User: The target is an HMA domain-containing protein from Bacteroidota, possibly just one domain of it, and the binder is a nanobody.
Target sequence: MIEVFRTNIDTVKEAAVMAGKLAEKLPGSRINFDLEDCDRVLRVEAAFVCPEEVRGLLLASGYHCERLD
Starting nanobody: EVQLLESGGGLVQPGGSLRLSCAASGRTISEFNMGWFRQAPGKGREFVATISALVDFPYYGDSVKGRFTISRDNSKNTAYLQMNSLRAEDTAVYYCAALKNPLVVTMGDDDYDYWGQGTQVTVSS

Folding the sequences together gives this model.
Amino acid sequence: MIEVFRTNIDTVKEAAVMAGKLAEKLPGSRINFDLEDCDRVLRVEAAFVCPEEVRGLLLASGYHCERLD
Amino acid sequence: EVQLLESGGGLVQPGGSLRLSCAASGRTISEFNMGWFRQAPGKGREFVATISALVDFPYYGDSVKGRFTISRDNSKNTAYLQMNSLRAEDTAVYYCAALKNPLVVTMGDDDYDYWGQGTQVTVSS
Repeated sequence: MIEVFRTNIDTVKEAAVMAGKLAEKLPGSRINFDLEDCDRVLRVEAAFVCPEEVRGLLLASGYHCERLD
Repeated sequence: EVQLLESGGGLVQPGGSLRLSCAASGRTISEFNMGWFRQAPGKGREFVATISALVDFPYYGDSVKGRFTISRDNSKNTAYLQMNSLRAEDTAVYYCAALKNPLVVTMGDDDYDYWGQGTQVTVSS
């Protein structure tokens, strides 16, 4: 299962920190940021993904998160 | 290309400690998320720990959290795994791995691009 999100994360360093936080809270997931995409895309791959949990984790760090599709 | 060489494995009693080293050559480890995996006989490869390329942000598998510490020393181009409070179930071949895309964080071995040959750790009374 892959969930895809638009974000406002602009820098590689911010993405690396946020990817670490997501991986810690969502064990067994694969976290991928694509910052060259105009939507600053976050992809979360796991057996199960709760989009509201992902959104909450980004909002807690001060980032926007909008599910795509 | 990067080549990874593990060292520091051996025989240790339960409760003991070992420090594994993963020396890299060809490229700098600051370009990679570095990881440690282990494989016991007859089992699949298990995630142990990873450390982010850009921010030195470590993550651990549940079975080793609190006992193992991953680190890196970019000046020596070497990653480390400090293993404390070792148990019989920690017996395995330990592999160092490197993932070249620092924007990918994963515990899955399929995503890692470069691998060492492994070093044996045996915990036995």
Where is the site?

Model: It spans a target helix, from Val12 to Glu24, a strand from Arg30 to Phe33, and adjoining loops. The nanobody faces it with its CDR2 and CDR3 loops. Numbering runs sequentially along each chain, without an antibody scheme. All structures and binding effects here are model predictions, so experiments might show something different.

User: Taking that nanobody as the incumbent, what happens with leucine 54 to aspartate, valine 105 to alanine and threonine 106 to valine?

Model: The combination is predicted to be strongly deleterious, with no reliable pose. In the incumbent, Leu54 in CDR2 rests on the target's Val12 and Ala16, while Val105 in CDR3 covers Ala19 and Ala23, and Thr106 meets Arg30. Adding charge at one nonpolar patch and shrinking the cover of another could both hurt, but the effects cannot be separated.

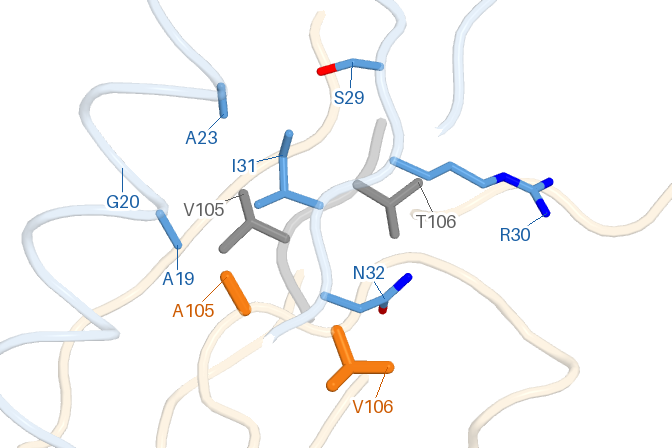
Valine 105 to alanine and threonine 106 to valine near target Ala19, Ala23 and Arg30, with old side chains gray, new ones orange and target residues blue. Here and below, any dashes link polar atoms that lie close in one sampled model; only those that persist from model to model count as bonds in the text.

User: What about threonine 106 to tryptophan alone?

Model: By the model, this design is far less likely to bind. Thr106 lies against the target's Arg30, and with tryptophan the complex has no dependable placement. The large ring may not fit beside the strand.

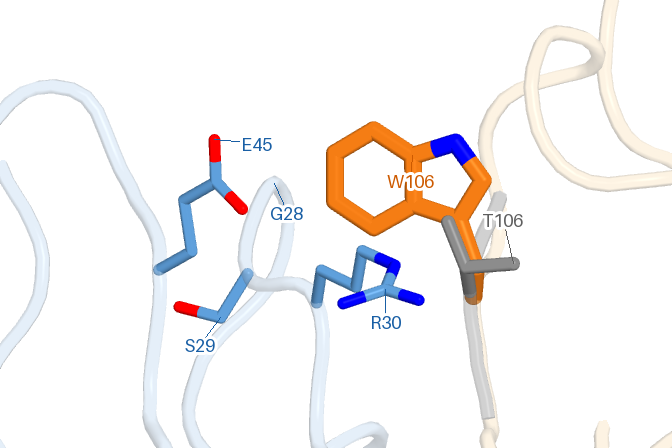
Threonine 106 to tryptophan, with target Gly28, Ser29, Arg30 and Glu45.

User: And leucine 103 to valine, in CDR3?

Model: That is predicted to be neutral, so the incumbent stays. Leu103 contacts the target's Val12, Phe33 and Leu35, with a backbone hydrogen bond to Phe33. Valine keeps Val12 and Leu35, adds Glu36, and bonds to Leu35's backbone instead. The pose shifts, moving the binder's Phe57 onto Lys13, Ala16 and Val17, which may compensate for the shorter side chain.

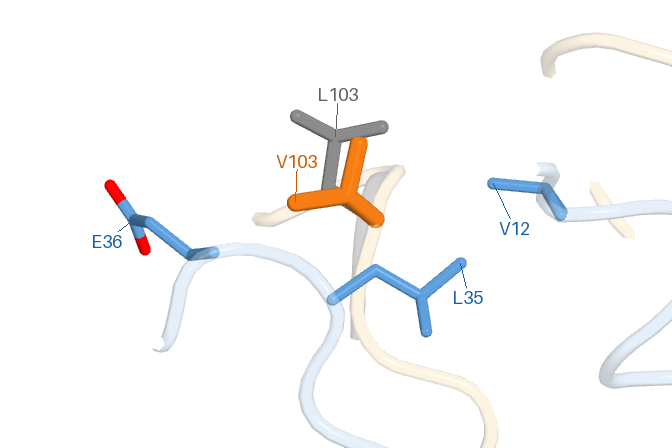
Leucine 103 to valine near target Val12, Leu35 and Glu36, with the old binder laid onto the new pose.

User: How does phenylalanine 57 to threonine do?

Model: The model finds it about as likely to bind, and the incumbent is unchanged. Phe57 in CDR2 lies over the target's Gly20 and Lys21, whereas threonine makes no lasting contact. The ring's contribution therefore appears dispensable.

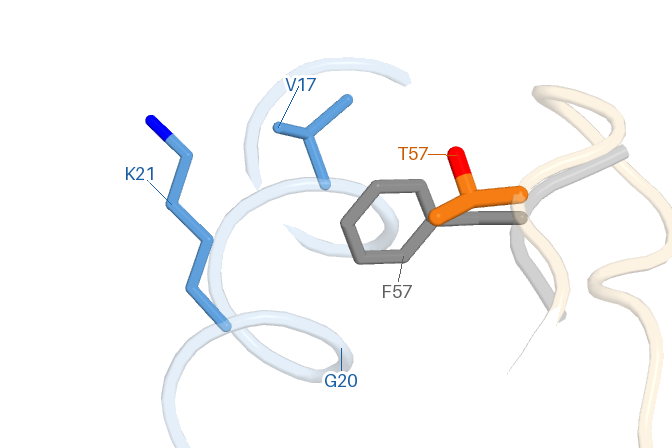
Phenylalanine 57 to threonine, with target Val17, Gly20 and Lys21.

User: What does valine 104 to phenylalanine do?

Model: It is predicted to be beneficial, and this design becomes the incumbent. Both side chains sit on the target strand at Arg30 and Asn32, but the ring may cover them more fully. Elsewhere, the binder's Asn101 gains a hydrogen bond to Asn32, Val55 reaches Ala16 and Leu103 reaches Ala15, although Thr106 eases away from Arg30.

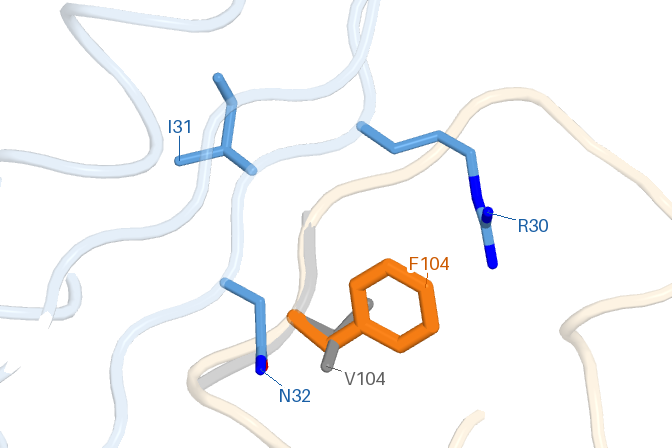
Valine 104 to phenylalanine beside target Arg30, Ile31 and Asn32.

User: Suppose we combine asparagine 101 to aspartate, leucine 103 to isoleucine and phenylalanine 104 to isoleucine.

Model: Binding becomes much less likely by the model, which settles on no pose. Aspartate cannot donate a side-chain hydrogen bond to the target's Asn32 as Asn101 can. The isoleucines also branch close to the backbone, which could disturb the fit along the strand. No single change can be blamed.

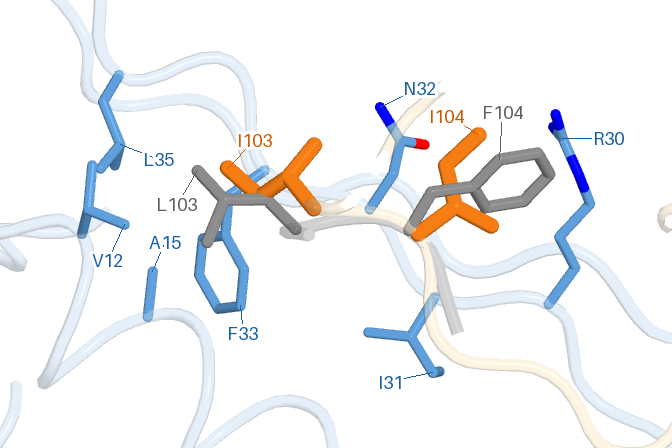
Leucine 103 to isoleucine and phenylalanine 104 to isoleucine, with target Val12, Arg30, Asn32, Phe33 and Leu35.

User: What about valine 105 to leucine?

Model: Here it is predicted to be deleterious. Leucine keeps the backbone hydrogen bond to the target's Ile31 and the contact with Ala19, but loses Ala23. The binder's Tyr59 also lets go of Ala23 and Glu24, and Val55 of Lys13. With these neighbours, the longer side chain seems to unsettle the fit against the helix.

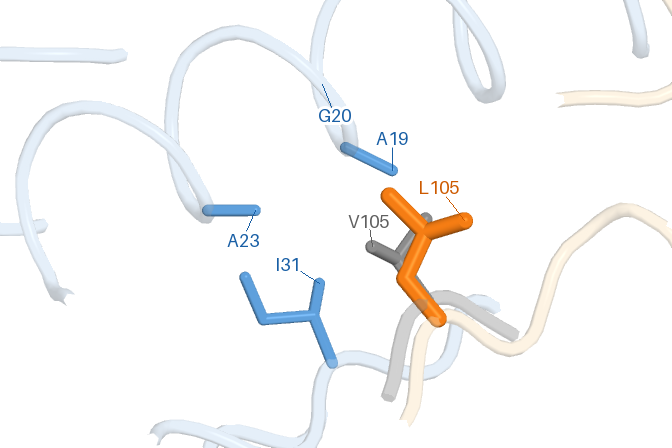
Valine 105 to leucine, with target Ala19, Gly20, Ala23 and Ile31.

User: And valine 55 to proline, phenylalanine 104 to alanine and threonine 106 to glutamate?

Model: A large deleterious effect is predicted, leaving the pose uncertain. Val55 normally touches the target's Lys13, Ala16 and Val17, and proline may distort CDR2 there. Alanine removes most of the cover over Arg30 and Asn32, while glutamate adds charge where Thr106 only grazes Ser29 and Arg30. Any of these could contribute.

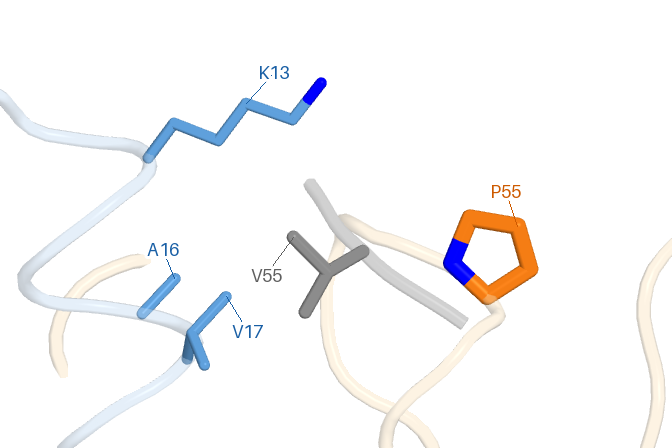
Valine 55 to proline near target Lys13, Ala16 and Val17, with the variant laid onto the earlier design's pose.

User: Does methionine 107 to threonine matter?

Model: It is predicted to be neutral and is not kept. Met107 in CDR3 rests on the target's Gly28, while threonine only brushes Gly28 and Ser29. The binder's Thr106 regains Arg30 and Tyr59 loses its hydrogen bond to Ala23's backbone, perhaps an even trade.

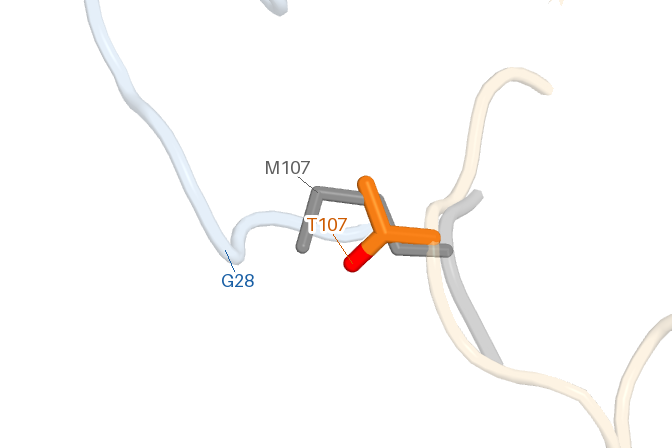
Methionine 107 to threonine beside target Gly28.

User: What comes of proline 102 to leucine, phenylalanine 104 to leucine and valine 105 to leucine?

Model: This design is far more likely to bind, by the model, and becomes the incumbent. Position 102 has no sustained target contact before or after. Leu104 retains Arg30 and Asn32, and Leu105 holds Ala19, Ala23 and the backbone bond to Ile31, while Leu103 loses Ala15 and Ala16.

These contacts do not explain the gain. Since leucine 105 alone is unfavorable in the earlier design, context evidently matters. Replacing proline might let CDR3 settle differently, but no change can take sole credit.

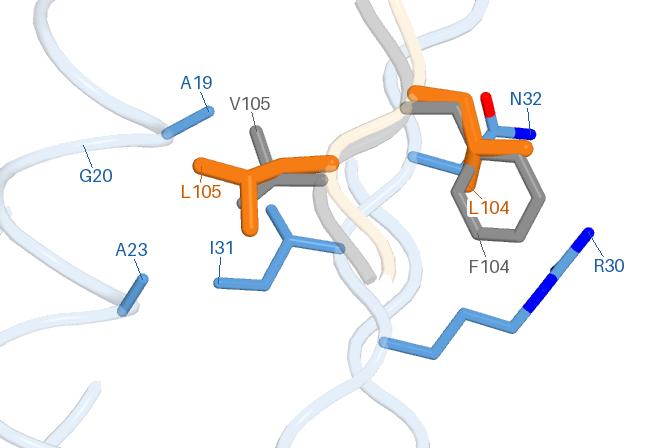
Valine 105 to leucine and phenylalanine 104 to leucine, with target Ala19, Ala23, Arg30, Ile31 and Asn32.

User: From there, what about leucine 103 to asparagine?

Model: The prediction is strongly deleterious, and no convincing pose emerges. Asparagine is close to leucine in size but puts a polar amide among the target's Val12, Phe33 and Leu35. Given that valine is tolerated earlier, this patch probably needs nonpolar character more than an exact length.

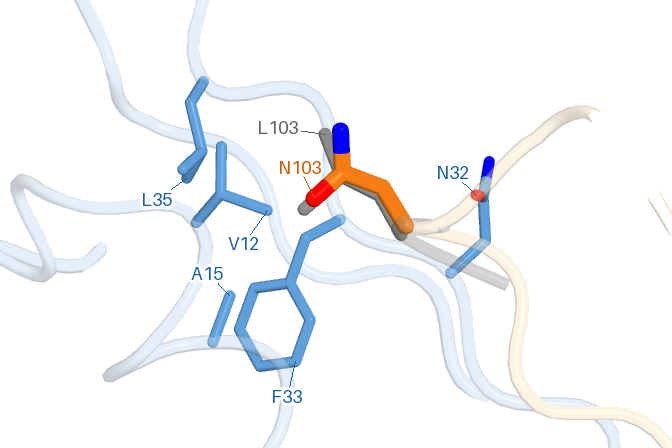
Leucine 103 to asparagine near target Val12, Phe33 and Leu35, with the variant laid onto the earlier design's pose.

User: And phenylalanine 57 to isoleucine?

Model: The predicted effect is neutral, leaving the incumbent in place. Isoleucine touches the target's Val17 instead of Gly20 and Glu24, and the binder's Lys65 gains a salt bridge to Glu24. As with threonine, the ring looks replaceable.

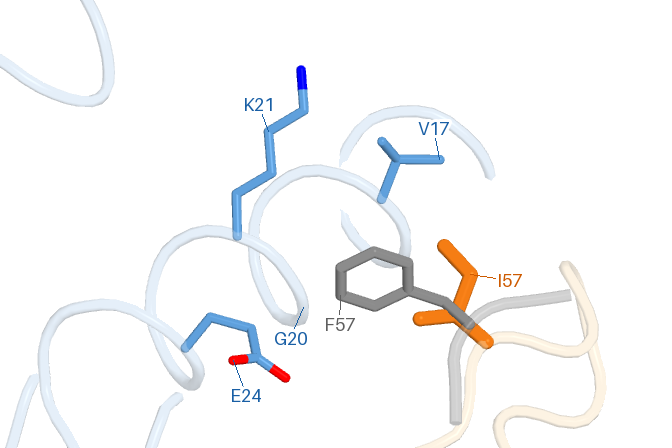
Phenylalanine 57 to isoleucine, with target Val17, Gly20, Lys21 and Glu24.

User: How about methionine 107 to arginine?

Model: The model makes this design less likely to bind. Arginine still lies on the target's Gly28 but gains no salt bridge, and the binder's Val55 loses Lys13. Because threonine is tolerated earlier, the cost may come from a long, charged side chain near the target's Arg30.

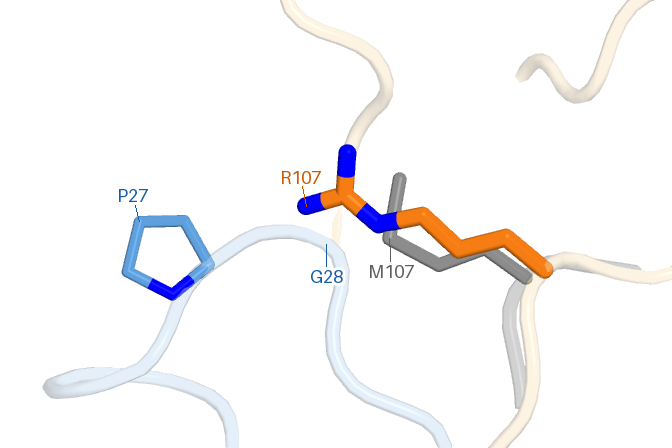
Methionine 107 to arginine beside target Pro27 and Gly28.

User: What happens with serine 52 to threonine, in CDR2?

Model: A beneficial effect is predicted, making this the new incumbent. Serine only skims the target's Ala16, threonine has no steady contact, and the binder's Val55 loses Val17. The contacts offer no explanation, though the added methyl group might help shape CDR2.

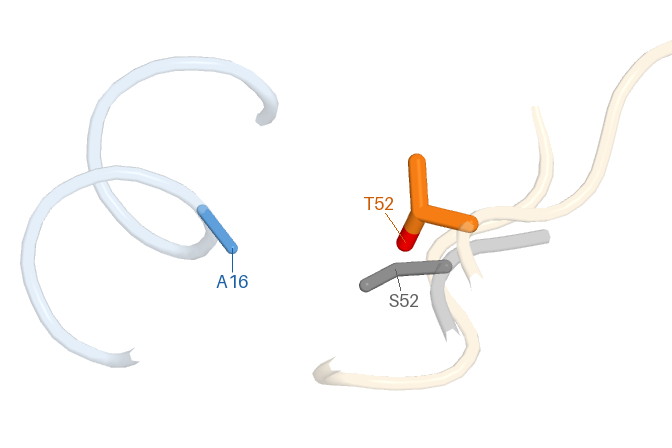
Serine 52 to threonine near target Ala16.

User: And leucine 104 to tyrosine?

Model: By the model, it is much less likely to bind. Tyrosine keeps the target's Arg30 and Asn32 and adds Ile31. The binder's Thr106 also gains Arg30, Met107 gains Ser29 and Asp110 forms a salt bridge to Arg30, while Val55 loses Lys13. Added contacts thus need not mean improvement. Phenylalanine helps in an earlier design, so the trouble may be the hydroxyl, or a ring within this altered loop.

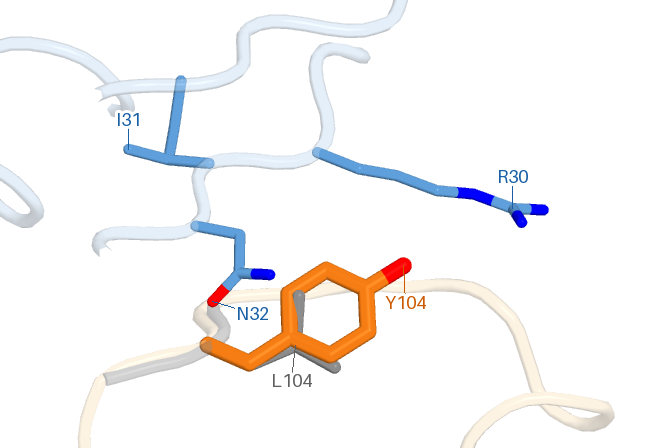
Leucine 104 to tyrosine, with target Arg30, Ile31 and Asn32.

User: What about asparagine 101 to glutamate, leucine 103 to isoleucine and threonine 106 to valine?

Model: Together they are predicted to be highly deleterious, without a trustworthy pose. Asn101 and Thr106 make only glancing contact with the target's Asn32 and Arg30, whereas Leu103 sits among nonpolar residues and hydrogen bonds through its backbone to Asn32 and Phe33. Both designs with isoleucine 103 fare poorly, but both also add an acid at 101, so the cause stays open.

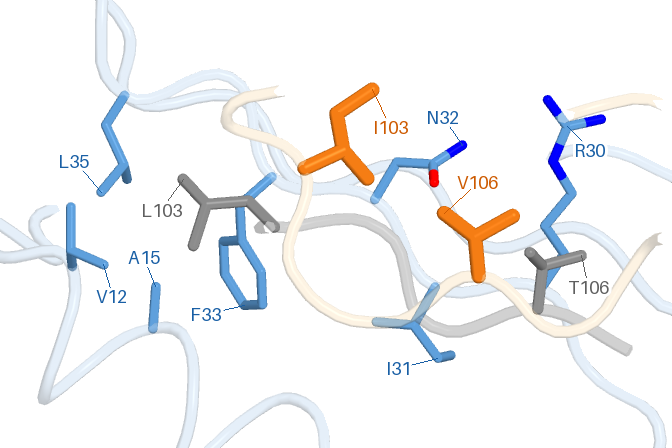
Leucine 103 to isoleucine and threonine 106 to valine, with target Val12, Arg30, Asn32, Phe33 and Leu35.

User: What does leucine 105 to proline do?

Model: Predicted binding becomes far less likely, and the model cannot place the nanobody with confidence. Leu105 covers the target's Ala19 and Ala23 and pairs its backbone with Ile31. Proline lacks an amide hydrogen and restricts the backbone, so it probably disrupts that pairing.

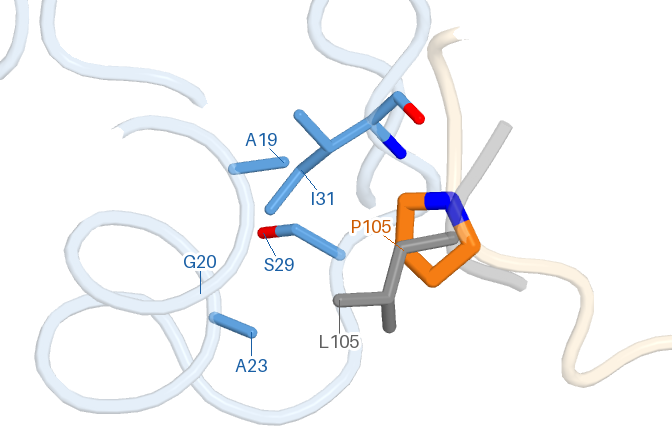
Leucine 105 to proline near target Ala19, Ala23 and Ile31, with the variant laid onto the earlier design's pose.

User: And phenylalanine 57 to threonine, leucine 103 to aspartate and leucine 104 to phenylalanine?

Model: This set is predicted to be severely deleterious, with no well-defined pose. Thr57 gives up the ring that lies on the target's Gly20 and Glu24, and Phe104 changes the cover over Arg30 and Asn32, but each is acceptable in an earlier setting. The likeliest cause, though not isolated, is aspartate's charge against Val12, Phe33 and Leu35.

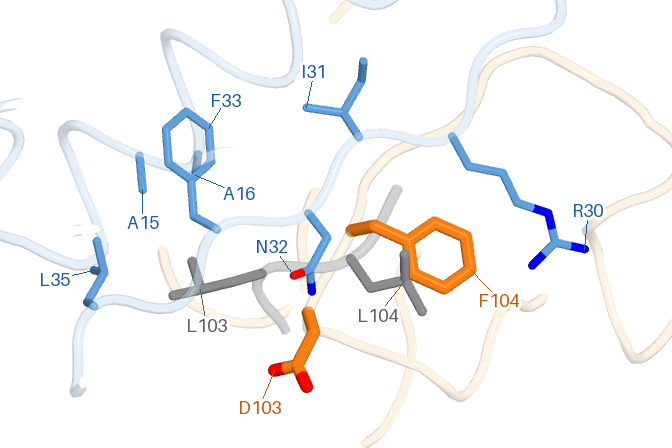
Leucine 103 to aspartate and leucine 104 to phenylalanine, with target Arg30, Asn32, Phe33 and Leu35.

User: Which design is best overall?

Model: The incumbent, which carries serine 52 to threonine, proline 102 to leucine, valine 104 to leucine and valine 105 to leucine. By the model it is far more likely to bind than the start, and its interface is confidently predicted.
Final sequence: EVQLLESGGGLVQPGGSLRLSCAASGRTISEFNMGWFRQAPGKGREFVATITALVDFPYYGDSVKGRFTISRDNSKNTAYLQMNSLRAEDTAVYYCAALKNLLLLTMGDDDYDYWGQGTQVTVSS

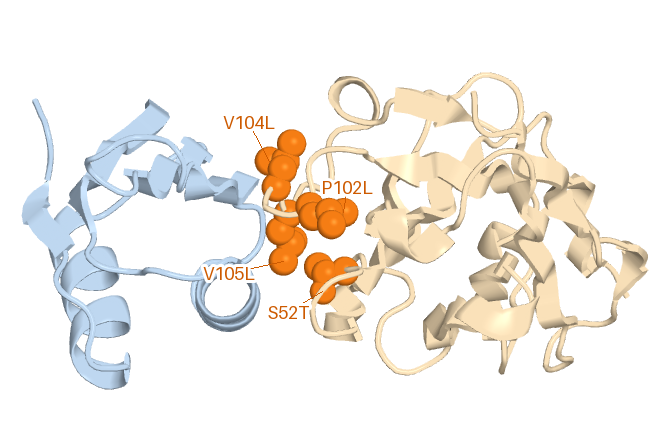
The whole final complex, with the target pale blue, the binder pale orange and side chains that differ from the start as orange spheres.

User: So what does this target want from a binder?

Model: The predictions favor a nonpolar CDR3 stretch that pairs its backbone with the target's Ile31 and Phe33. Position 103 suits leucine, or valine with a shifted pose, against Val12 and Leu35. Position 104 suits leucine or phenylalanine over Arg30 and Asn32, depending on context. Position 105 suits an aliphatic side chain over Ala19 and Ala23, with leucine favored only alongside leucines at 102 and 104.

Around this core, the binder's Leu54 and Val55 cover the target helix, Tyr59 meets Ala23 and Gly28, and Asp111 forms a salt bridge with Arg30. Threonine is favored at 52 despite making no steady contact, and position 57 is permissive. The predictions argue against polar or charged residues at 103, tyrosine at 104, proline at 105, tryptophan at 106 and arginine at 107.